Researcher: The target is urease subunit gamma: MGMNLSPKEMERLTVFMAAELARRRKDRGVKLNHPETVAYISDWACEAAREGKSVSRIRSEATQLLTREDVMEGVPELVDMIQVEPVFPDGTKLVTIHDPIRADDPEQLETVDPAPDADLETEGSR

The starting design is a 65-residue minibinder: SWSEKERELYSLLREYAEATLDYLDEEFEKGGNVSEEYKREYDERADRIYNRIQEVVREIAREQQ

Here is the predicted structure of the unmutated complex.
């Protein structure tokens, strides 16, 4: 077996694909279960780290990604901590995200995103 | 555009992620008390998909050399 994906590479790809499934379900109005919620947030954190966001920024912004409306009943209380080891430009670091689902609905989300608003921004819906 | 092997890889990754999500949801619903039979069935399915993923990755790598 000369050329294999390492276990770490497989884990990252699995999180990515699980998050892609979760994003598609959320876009269709399906509430996320426990593992889908974890994957959604974990994948976002890995991408944010690669983009160069700090650990502290990731911790705070990760709590503004999903609301209670996005997830199945009970999930916010059961996802009380997510630990990931994303790769930053300067190395792999542990990021611990506490209570990532805090808002009841989108109106309660805090705007921590430095990007321009949706009307002007090219961010987003790829 | 994607080659046939790249499309297969995407499909396998999706299938692997679905199996993983299904197992984790069951484990959560059972409070960690998943039966040995259920775990074995998951392990066998996951191993089959994992092995096919590795095979396809090797095939893609050969085609790019």
């Amino acid at each position: 077996m000369g050329m294999n994906l390492s276990p770490k590479e497989m884990e990252r790809l699995t999180v990515f694909m699980a998050a892609e499934l979760a994003r598609r379900r959320k876009d269709r109005g399906v509430k996320l279960n426990h593992p889908e919620t974890v994957a959604y947030i974990s994948d976002w954190a890995c991408e944010a780290a690669r983009e160069g966001k700090s650990v502290s920024r990731i911790r705070s912004e990760a709590t503004q990604l999903l609301t209670r409306e996005d997830v199945m009943e009970g999930v916010p209380e059961l996802v009380d901590m997510i630990q990931v080891e994303p790769v930053f430009p300067d190395g792999t670091k542990l990021v611990t995200i506490h209570d990532p689902i805090r808002a009841d609905d989108p109106e309660q989300l805090e705007t921590v995103d430095p990007a321009p608003d949706a009307d002007l921004e090219t961010e987003g819906s790829r | 555009s994607w080659s046939e092997k790249e499309r297969e890889l995407y499909s396998l990754l999706r299938e692997y992620a679905e199996a993983t999500l299904d197992y984790l949801d069951e484990e959560f619903e059972k409070g960690g008390n998943v039966s040995e039979e259920y775990k074995r069935e998951y392990d066998e399915r996951a191993d089959r998909i994992y092995n096919r993923i590795q095979e396809v990755v090797r095939e893609i790598a050969r085609e790019q050399q």

Where do they meet?

Modeller: Binder helix 1 lies across a largely helical target surface that includes Met10, Thr14, Met17, Ala18 and Pro35, with Arg24 and Arg25 alongside. Binder helix 2 meets target Met10 and the loop from Met3 to Leu5. All structures and effects here are a structural model's predictions, plausible but untested.

Researcher: The first step mutates the binder with Tyr50→Trp. What happens?

Modeller: Tyr50, on helix 2, rests against target Met10. The mutation is predicted to weaken binding greatly, and the binder has no reliable placement. The larger indole may not fit there.

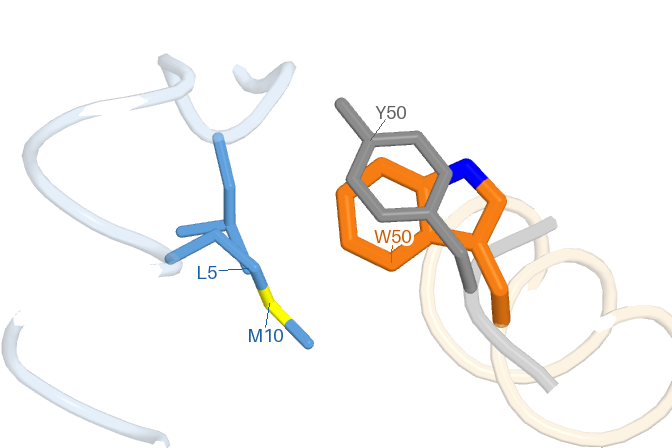
Tyr50→Trp, with the old side chain gray, the new one orange, and target Leu5 and Met10 blue. Here and below, any dashes link polar atoms that lie close in one sampled model; the text counts only contacts that most of the models share.

Researcher: What about Ala17→Arg/Leu24→Phe, on helix 1?

Modeller: Ala17 sits against target Met17 and Ala18, and Leu24 against target Pro35. The calculation strongly disfavors the pair and gives no trustworthy pose. Arginine probably crowds a tight nonpolar spot, though phenylalanine could contribute.

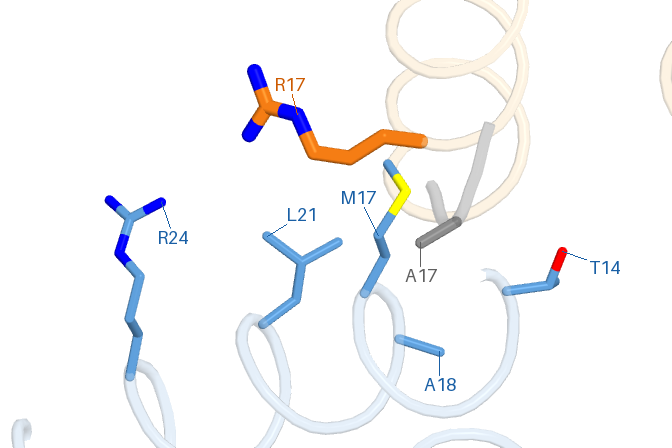
Ala17→Arg near target Thr14, Met17 and Ala18.

Researcher: And Tyr16→Ala?

Modeller: Tyr16, on helix 1, covers target Met10 and Thr14. Predicted binding is much weaker, and the docking becomes uncertain. A methyl group is presumably too short to reach that patch.

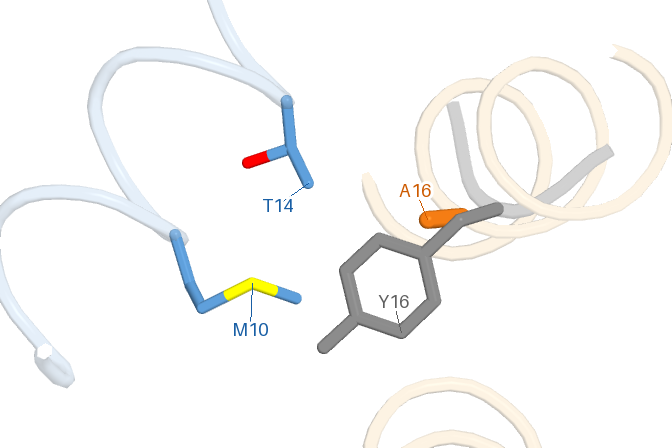
Tyr16→Ala beside target Met10 and Thr14.

Researcher: How does Val57→His fare?

Modeller: Val57, on helix 2, touches target Leu5. Histidine is heavily disfavored, and its contacts cannot be assigned. A polar ring is likely a poor partner for that leucine.

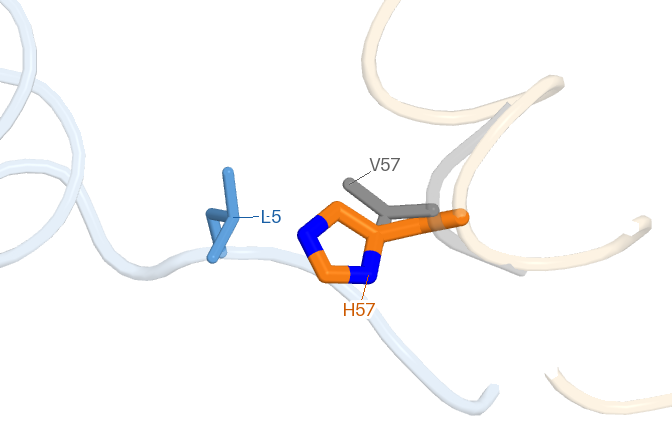
Val57→His, overlaid on the earlier pose, beside target Leu5.

Researcher: What does Gln54→Tyr do?

Modeller: Gln54, one turn earlier, lies against target Asn4 and Leu5 and hydrogen-bonds to the Leu5 backbone. The mutation is predicted to weaken binding, leaving the pose unsettled. Tyrosine probably cannot reproduce the amide's bonding geometry.

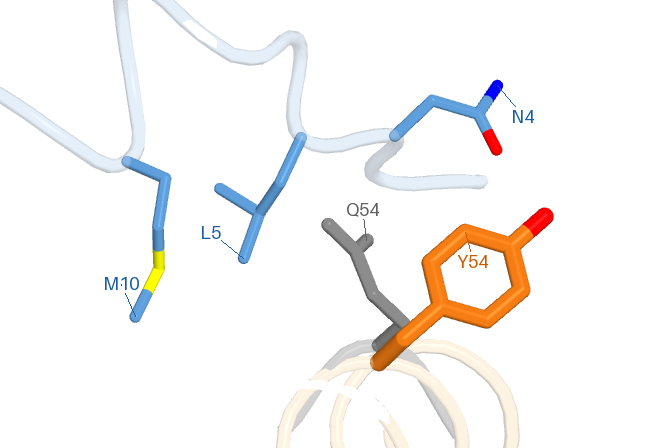
Gln54→Tyr with target Asn4, Leu5 and Met10.

Researcher: And Tyr16→Ile/Leu21→Val?

Modeller: Tyr16 meets target Met10 and Thr14, while binder Leu21, also on helix 1, bridges target Ala18, Pro35 and Glu36. The calculation disfavors this step, and no dependable complex emerges. Both replacements are shorter and beta-branched, so either might cost reach or helix stability.

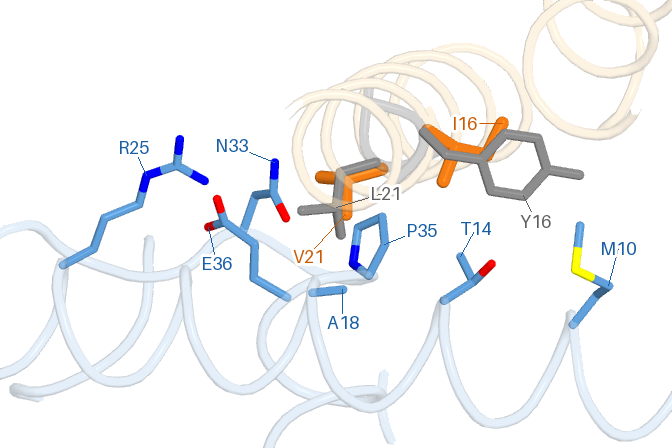
Tyr16→Ile/Leu21→Val with target Met10, Thr14, Ala18, Pro35 and Glu36.

Researcher: What about Asp25→Glu/Arg45→Glu?

Modeller: Asp25, on helix 1, touches target Asn33 and Pro35; Arg45, on helix 2, has no lasting target contact. Predicted binding is essentially unchanged. Glu25 keeps the same partners and Glu45 finds none, which may explain it. The starting sequence remains the working design.

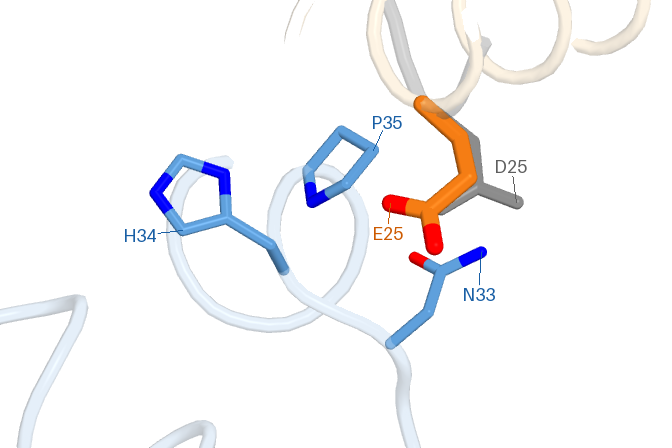
Asp25→Glu beside target Asn33, His34 and Pro35.

Researcher: How about Arg14→Val/Leu21→Phe?

Modeller: Arg14, on helix 1, leans on target Met17 near the similarly charged target Arg24. Binder Leu21 sits among target Ala18, Pro35 and Glu36. The pair is predicted to weaken binding sharply, with no clear binding mode. Phenylalanine may be too bulky, but its effect cannot be separated from valine's.

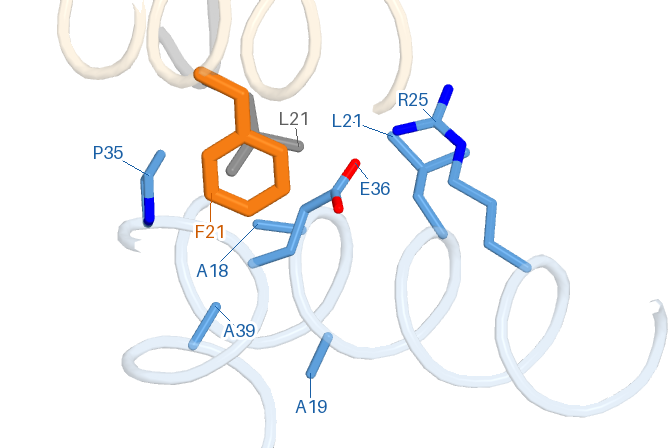
Leu21→Phe, overlaid on the earlier pose, near target Ala18, Pro35 and Glu36.

Researcher: And Arg14→Asp/Leu21→Lys?

Modeller: The same contacts are at stake: target Met17 for Arg14, and target Ala18, Pro35 and Glu36 for Leu21. This step is strongly disfavored, and the interface is unresolved. Burying lysine's charge could outweigh any attraction between aspartate and target Arg24.

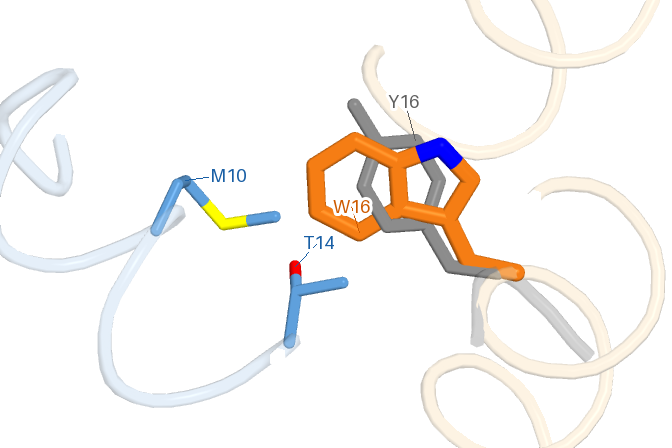
Leu21→Lys, overlaid on the earlier pose, near target Ala18, Pro35 and Glu36.

Researcher: What comes of Tyr16→Trp/Ala61→Phe?

Modeller: Tyr16 lies over target Met10 and Thr14, and Ala61, on helix 2, only grazes target Met3. Binding is predicted to weaken. Without a credible pose, crowding by either new ring is only a guess.

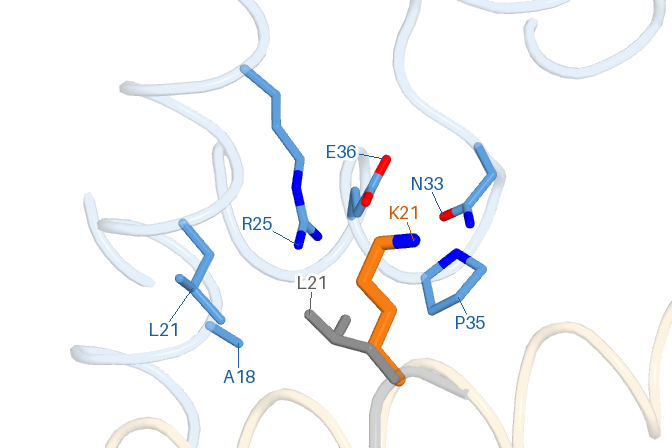
Tyr16→Trp, overlaid on the earlier pose, beside target Met10 and Thr14.

Researcher: And Tyr16→Arg/Thr20→Tyr?

Modeller: Both original residues touch target Thr14, and Tyr16 also reaches target Met10. The calculation disfavors the combination and cannot place it with confidence. Tyrosine may overfill threonine's space, although arginine could also be responsible.

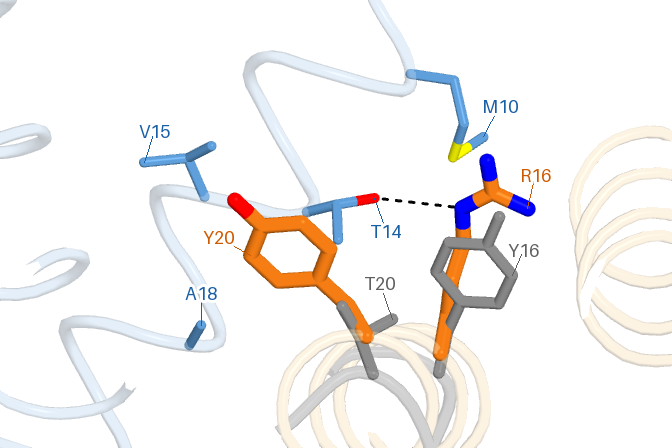
Tyr16→Arg/Thr20→Tyr with target Met10, Thr14, Val15 and Ala18.

Researcher: What about Tyr16→Lys/Asp25→Gln?

Modeller: Tyr16 contacts target Met10 and Thr14, and Asp25 contacts target Asn33 and Pro35. This pair is predicted to strengthen binding and becomes the working design. Lys16 keeps only the Met10 contact, while Gln25 keeps both partners. Lysine's methylene chain may supply the reach alanine lacks, and neutral glutamine may be easier to bury than aspartate, but neither mutation can be credited alone.

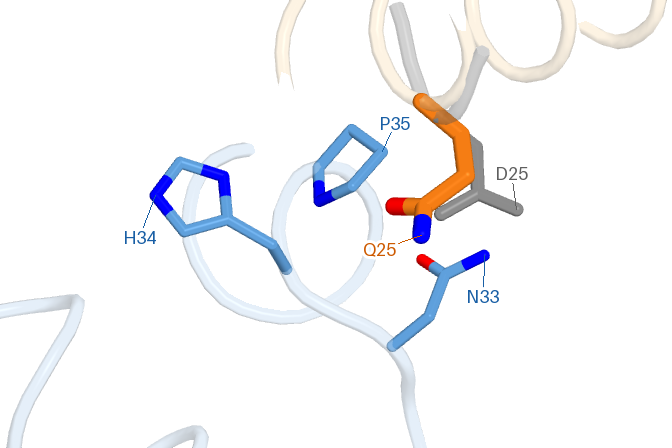
Asp25→Gln beside target Asn33, His34 and Pro35.

Researcher: On that background, what does Arg45→Glu do by itself?

Modeller: Arg45 has no steady partner on the target. The calculation is indifferent to the charge reversal, so it is not kept. Glu45 has no partner either, suggesting this position lies outside the interface.

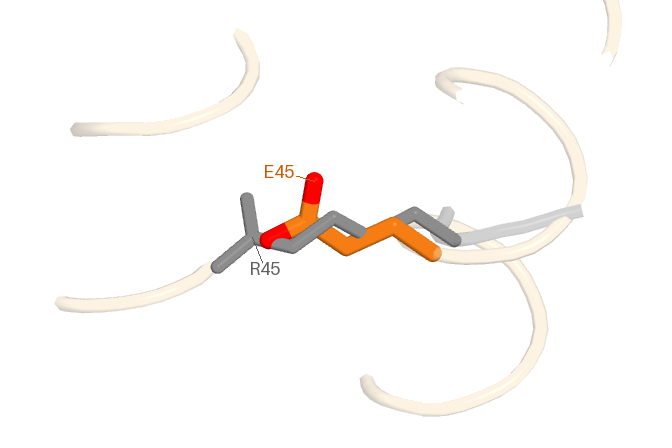
Arg45→Glu, with no target residue near enough to draw.

Researcher: And Arg14→Glu?

Modeller: In the working design, Arg14 touches target Met17 and Leu21, still close to target Arg24. The mutation is favored by the calculation and carried forward. Glu14 retains the Met17 contact and forms a salt bridge with Arg24, while binder Lys16 gains a hydrogen bond to target Thr14. Turning repulsion into attraction is the likely reason.

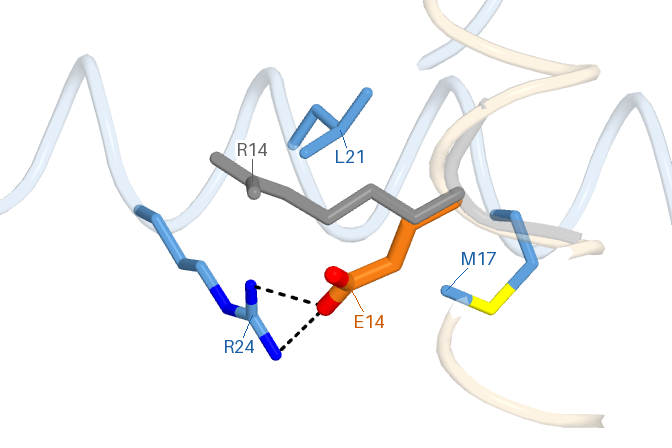
Arg14→Glu with target Met17, Leu21 and Arg24.

Researcher: How does Val57→Met fare?

Modeller: Val57 still rests on target Leu5. Methionine is predicted to weaken binding, so valine stays. Met57 also touches Leu5, and binder Tyr50 even gains a hydrogen bond to that residue's backbone, so the contacts do not explain the loss. Together with histidine, it suggests a preference for a compact side chain.

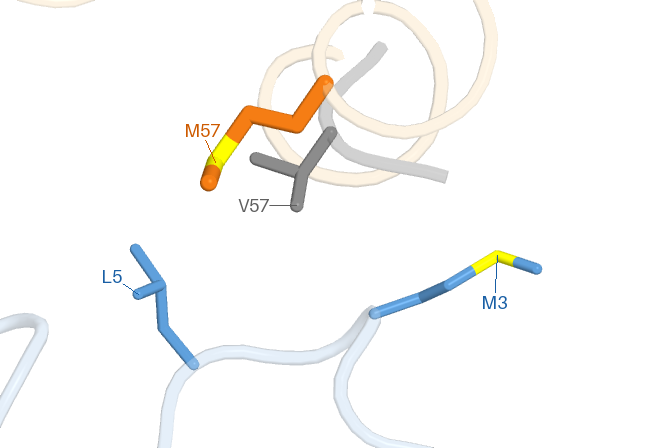
Val57→Met near target Met3 and Leu5.

Researcher: What about Leu24→Lys/Ile49→Leu?

Modeller: Leu24 sits against target Pro35, while Ile49, on helix 2, makes no persistent target contact. The calculation favors the pair, and both join the working design. Lys24 still meets Pro35 and Leu49 remains unengaged, leaving the cause unclear. Lysine may combine packing with a solvent-friendly tip, or leucine may stabilize the helix.

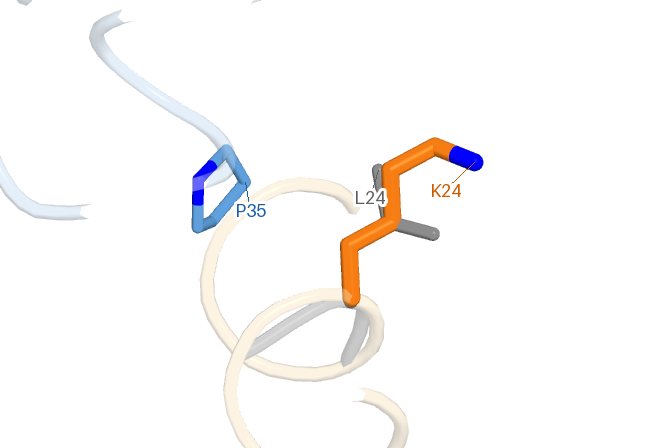
Leu24→Lys beside target Pro35.

Researcher: Which design is best overall?

Modeller: The one carrying Arg14→Glu/Tyr16→Lys/Leu24→Lys/Asp25→Gln/Ile49→Leu. It is predicted to bind far more strongly than the starting design, with a confidently modelled interface. Its sequence is: SWSEKERELYSLLEEKAEATLDYKQEEFEKGGNVSEEYKREYDERADRLYNRIQEVVREIAREQQ

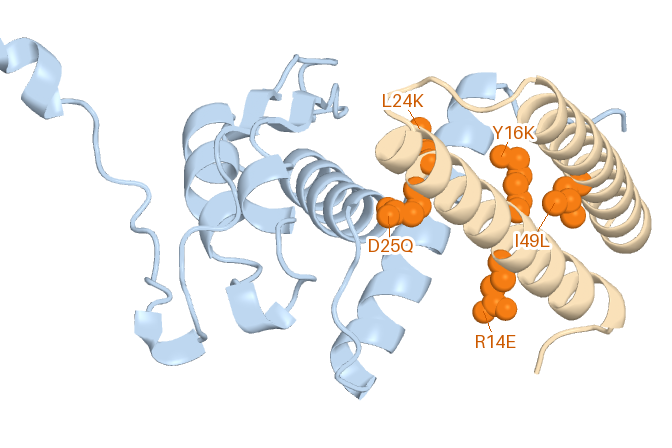
The final complex, with the target pale blue, the binder pale orange, and side chains that differ from the start as orange spheres.

Researcher: So what does this target want from a binder?

Modeller: On binder helix 1, the predictions favor a closely fitted center: small Ala17 against target Met17 and Ala18, Thr20 against target Thr14, and aliphatic Leu21 reaching target Ala18 and Pro35. That evidence comes only from paired mutations. Acidic residues suit the target's arginines, with binder Glu14 facing Arg24 and the unchanged Glu18 facing Arg25. Flexible chains with polar tips, Lys16, Lys24 and Gln25, are favored in their combinations beside target Met10, Thr14, Asn33 and Pro35. Binder Tyr10 and Leu13 cover target Met17, and Phe28 meets target His34 and Leu78, though no step probes them.

On helix 2, the predictions favor keeping Tyr50 against target Met10, Gln54 bonded to the target's Leu5 backbone, and compact Val57 against that same leucine. They argue against larger side chains at those three positions, against trimming binder position 16 to alanine and, less certainly, against bulk or charge at binder positions 17 and 21.